A helical minibinder against a PTS sugar transporter subunit IIB

The surface we are covering belongs to subunit IIB of a PTS sugar transporter from Thermoactinomyces. It runs from a glycine-rich loop and the adjoining helix across to a patch of arginine and histidine, and our 87-residue binder lays its second and third helices over it. The structures and binding effects here are a model's presumably sensible guesses, and nothing has been measured.

Here is the target: MKVLIVCAGGMSSAIVLKAIQLEAEKQGLPLTLKAIGAHELENELPDYDMALVAPQIRHRFVSLSDIGKKLNKKVQLIPSTGYTPMGAPSVIEMIKKELS

And here is the starting binder: DELDEDEEDEELEEAREFIRKVEKKLEKIAEAAKDMDKDEVEEVLDRFVEYIEKEVEENFDEEEIVALLDFLIFEEIDKVYDKIEER

Each candidate mutates the parent, meaning the best binder so far.

We begin with E53→N + E75→L. E53, in helix 2, hydrogen-bonds to target S12 and Q56, while E75, in helix 3, grazes target S80. Predicted binding moves neither up nor down. N53 bonds to the target backbone at A8 and G9 and rests against G10, but L75 finds no steady partner. Gains and losses may cancel, and we keep the parent.

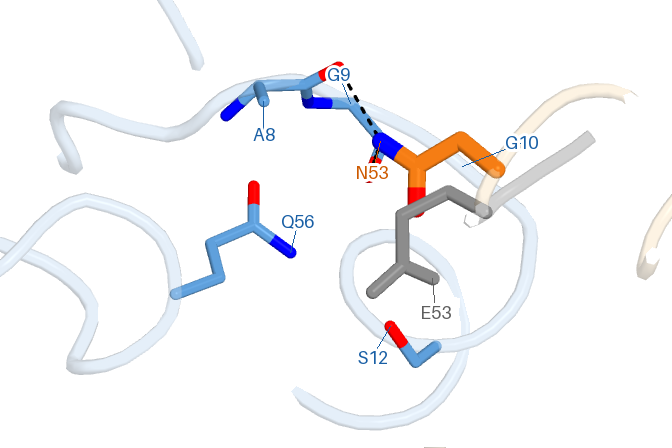
E53→N near target A8, G9, G10, S12 and Q56, with the old side chain gray, the new one orange and the target blue. These views use one predicted model apiece and draw its polar contacts as dashes; only those that persist from model to model count as bonds in the text.

Next comes E42→T + F71→I. E42, in helix 2, lies against target H59 and salt-bridges R60, and F71, in helix 3, touches target S80. The modelled interface becomes weaker. No reliable pose emerges, so we can only suspect that the smaller side chains fall short.

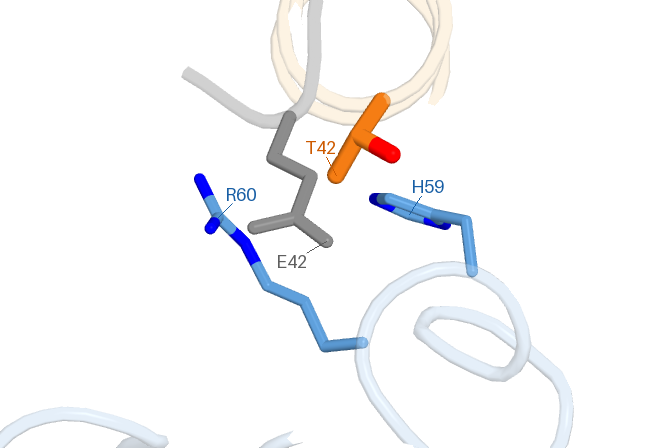
E42→T beside target H59 and R60.

In E57→V + D78→R, we replace a contact with target M11 and a salt bridge to target R58. This binder is predicted to be looser than the parent. Its placement is uncertain, though an arginine facing R58 would plausibly be repelled.

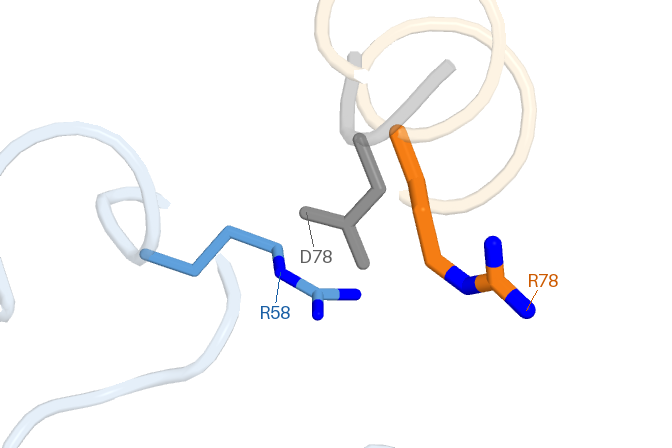
D78→R beside target R58.

Now take E43→R + E53→W. E43 brushes target R60, and E53 bonds to target S12 and Q56. The pair is expected to weaken binding. Again the pose is unsettled; charge repulsion or tryptophan's bulk could be responsible.

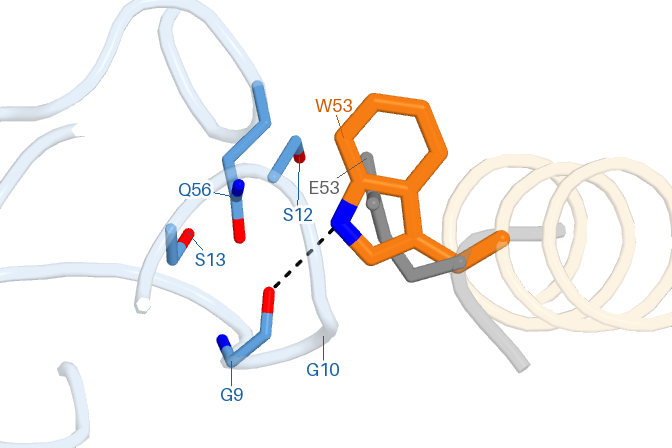
E53→W near target G9, G10, S12 and Q56.

E42→L + V66→I changes the glutamate at target H59 and R60, and a helix 3 valine nestled against target M11, S12 and I15. Predicted affinity rises. L42 gives up the salt bridge but leans on both neighbors, and I66 keeps the valine's partners. Added nonpolar surface probably helps, at one site or both. This becomes the parent.

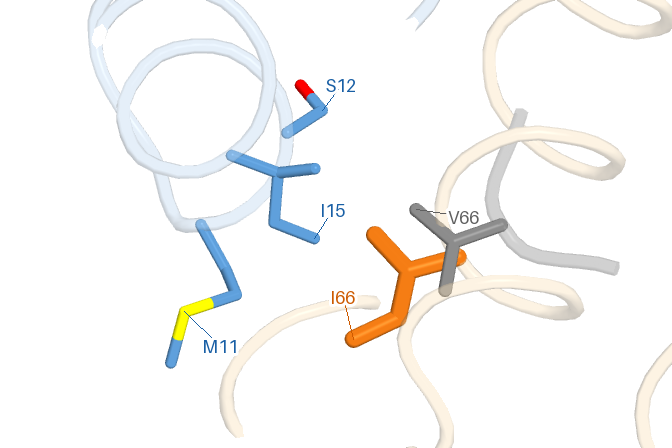
V66→I against target M11, S12 and I15.

In this parent, E43 salt-bridges target R60 and E75 hydrogen-bonds to target S80. We try E43→Q + E75→D, which weakens predicted binding. Q43 only skims R60, and the shorter D75 has no lasting contact, so either lost polar link could explain it.

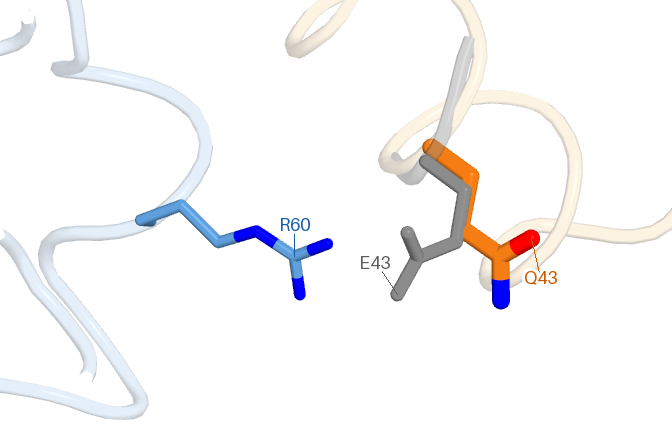
E43→Q beside target R60.

A67→D + D82→T alters helix 3, where A67 lightly touches target P85 and D82 salt-bridges target R58. Predicted binding goes sharply downward, without a trustworthy pose. Putting a charge beside proline and removing one beside arginine may both cost something.

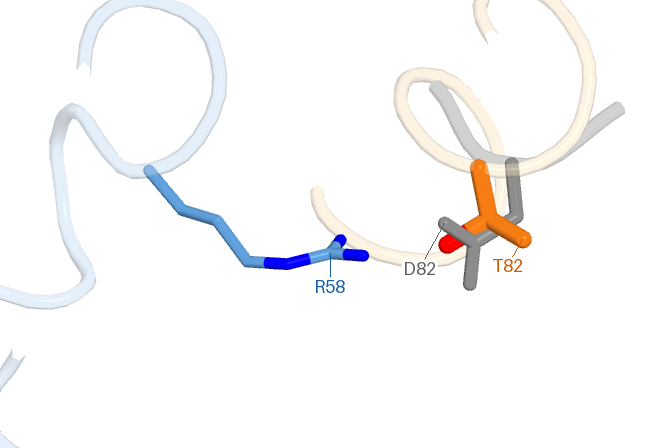
D82→T beside target R58, with the variant laid onto the earlier design's pose.

With E53→K + E63→D, we change the partner of target S12 and Q56 and shorten a helix 3 residue resting on target I15. The modelled interface becomes much weaker. We have no dependable pose, but lysine may fit poorly by the loop, or aspartate may miss I15.

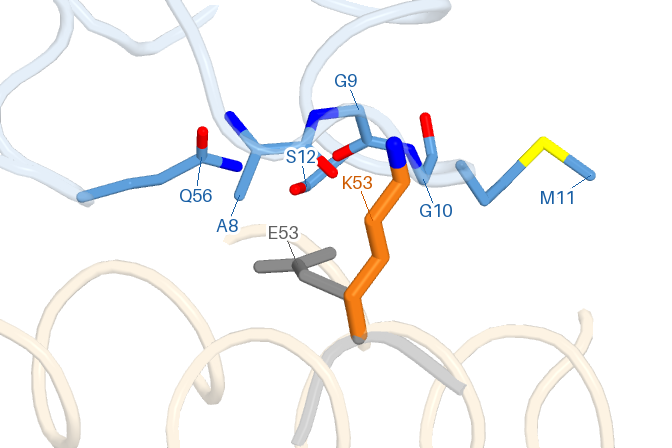
E53→K near target A8, G9, G10, S12 and Q56, overlaid on the earlier design's pose.

Consider L42→W + Y81→R. L42 covers target H59 and R60, and Y81 lies against target R58 and H59. The prediction is a far looser binder than the parent. The model cannot place it securely; crowding and added positive charge at this basic patch are both suspects.

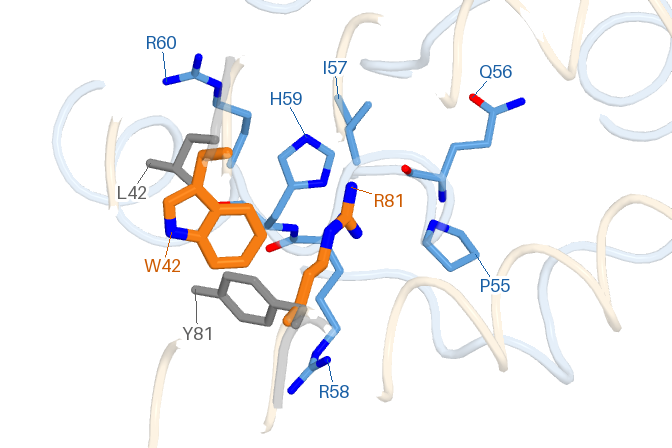
Y81→R + L42→W around target R58, H59 and R60, overlaid on the earlier design's pose.

E63→A + D78→E trims the residue on target I15 and lengthens the one salt-bridging target R58. We expect weaker binding from the model's result. E78 keeps the bridge and lies along R58, while A63 hardly reaches I15, suggesting that lost coverage there matters.

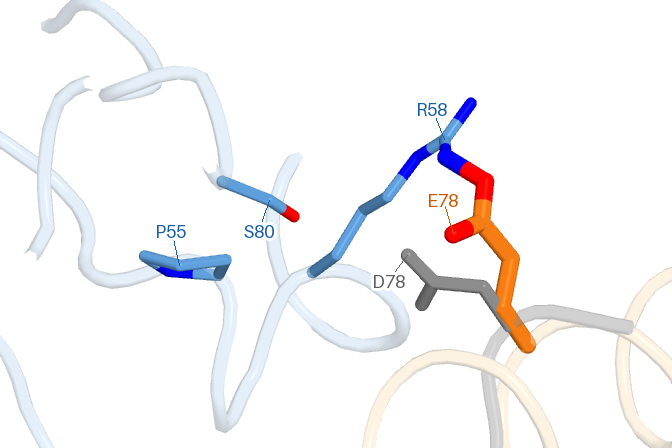
D78→E near target P55, R58 and S80.

L42→M + E63→M puts methionines at the contacts with target H59 and R60 and with target I15. Predicted affinity falls steeply. No convincing pose remains to explain why, but nonpolar character alone seems insufficient.

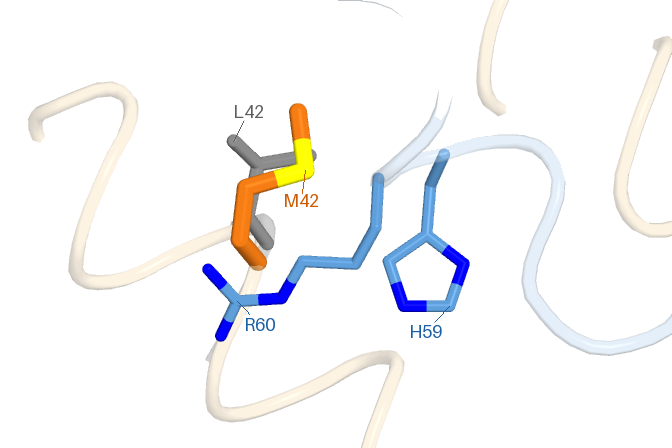
L42→M beside target H59 and R60.

We turn to E53→N + F74→I. E53 bonds to target S12 and Q56, and F74, in helix 3, also touches Q56. The pair improves predicted binding. N53 again grips the backbone of target A8 and G9, I74 meets target P55 and Q56, and binder F71 now reaches target T81. Asparagine probably suits a loop whose backbone lies exposed, although its earlier pairing brought no gain, so we cannot credit it alone. This is our new parent.

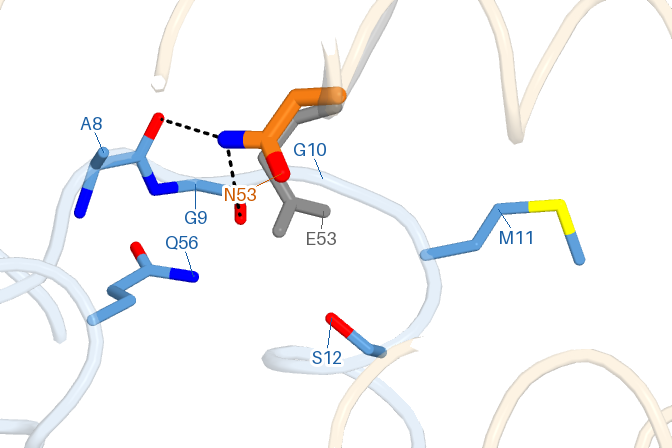
E53→N near target A8, G9, G10, S12 and Q56.

E43→D + D82→L changes the salt bridges to target R60 and R58, respectively. The predicted direction is downward. D43 keeps its bridge while L82 loses steady contact, which points tentatively to the missing acid at 82.

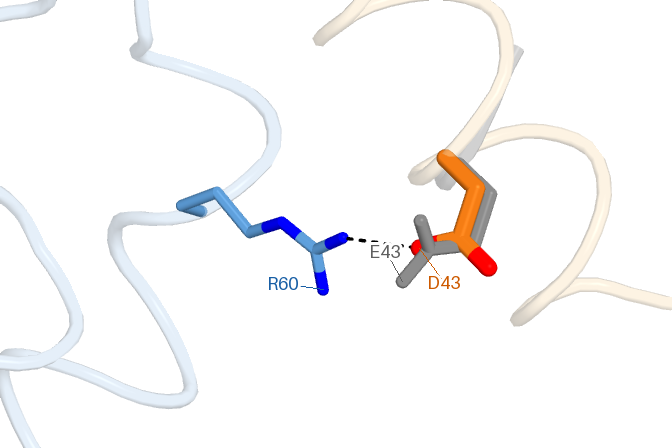
E43→D beside target R60.

In L45→T + D82→N, the helix 2 leucine sits against target H59 and the aspartate pairs with target R58. The modelled interface becomes far weaker. T45 still touches H59, but N82 disengages, and binder V49, F71 and Y81 each lose a contact. The whole fit seems to loosen.

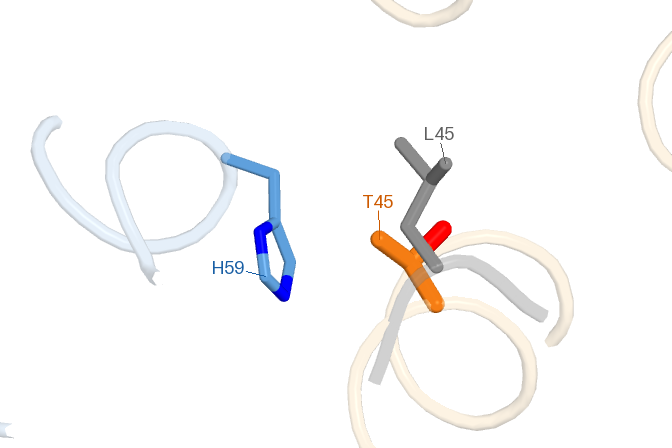
L45→T beside target H59.

L45→A + D78→N shrinks that leucine on target H59 and neutralizes the other acid paired with target R58. This binder is predicted to be much looser than the parent. A45 still touches H59 and N78 hydrogen-bonds to R58, so thinner packing or the lost charge might be responsible.

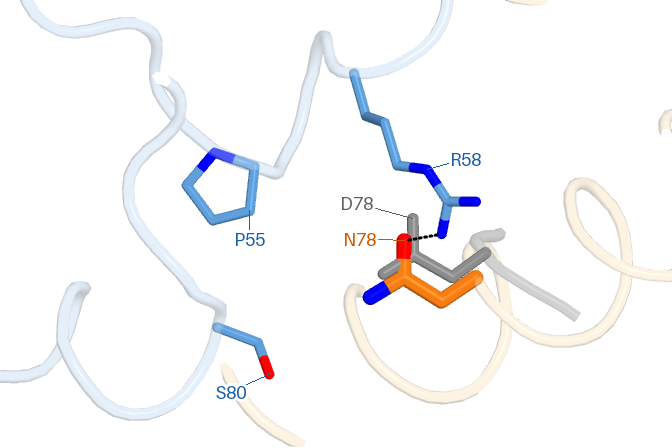
D78→N near target P55, R58 and S80.

E43→N + D78→N replaces the acids bridging target R60 and R58. It is expected to improve binding greatly. N43 hydrogen-bonds to R60, while N78 bonds to the target's P55 backbone, lies against R58 and bonds to it through its own backbone. An amide can donate hydrogen bonds as well as accept them, which may suit this spot. The shared D78→N also makes L45→A the likelier cause of the previous loss. We adopt this candidate as the parent.

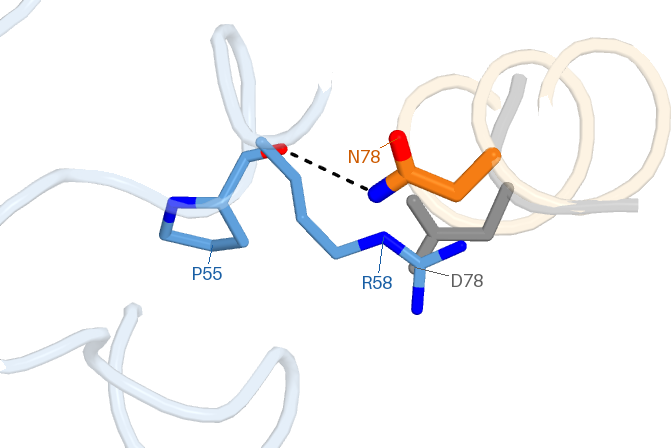
D78→N beside target P55 and R58.

Then we have E2→S + D70→T. E2, in helix 1, has no steady target contact, and D70, in helix 3, hydrogen-bonds to target S12. Predicted affinity stays about where it was. T70 touches S12 without that bond, while binder E57 gains contact with target G10 and a bond to the M11 backbone, perhaps compensating. The parent stays.

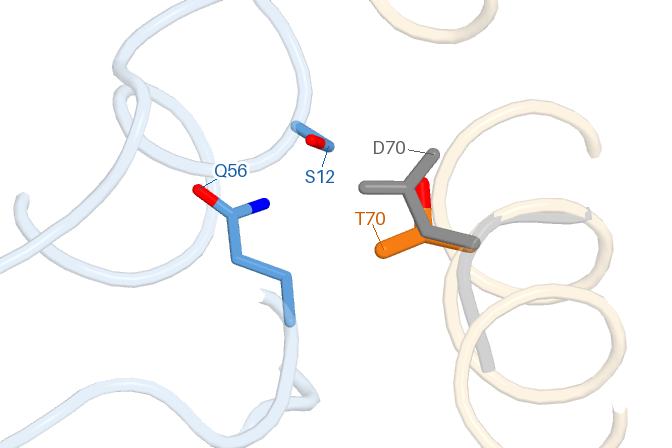
D70→T near target S12 and Q56.

Our best design therefore carries E42→L + E43→N + E53→N + V66→I + F74→I + D78→N. It has a confidently modelled interface and is predicted to bind far better than the starting binder.

Here is its sequence: DELDEDEEDEELEEAREFIRKVEKKLEKIAEAAKDMDKDEVLNVLDRFVEYINKEVEENFDEEEIIALLDFLIIEEINKVYDKIEER

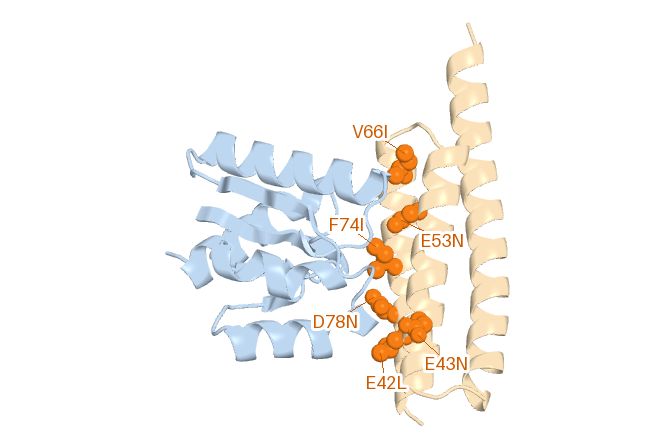
The final complex, with the target pale blue, the binder pale orange and the side chains that differ from the start as orange spheres.

So what does this target want? Remembering that mutations came in pairs, the predictions favor medium-sized, branched nonpolar side chains: binder L42 and L45 at target H59, I66 at target M11 and I15, and I74 at target P55 and Q56. They favor asparagine at binder 53 and 78, where target backbone is within reach, and at 43, facing target R60.

They also favor keeping binder D82 paired with target R58, since every candidate that replaced it fared worse, and retaining E63 on target I15 and the aromatic F71 and Y81. Binder D46, never varied, ties together target H59 and R60. What the predictions discourage is shrinking L45, putting tryptophan or lysine at 53, using threonine, methionine or tryptophan at 42, and bringing positive charge toward the target's arginines.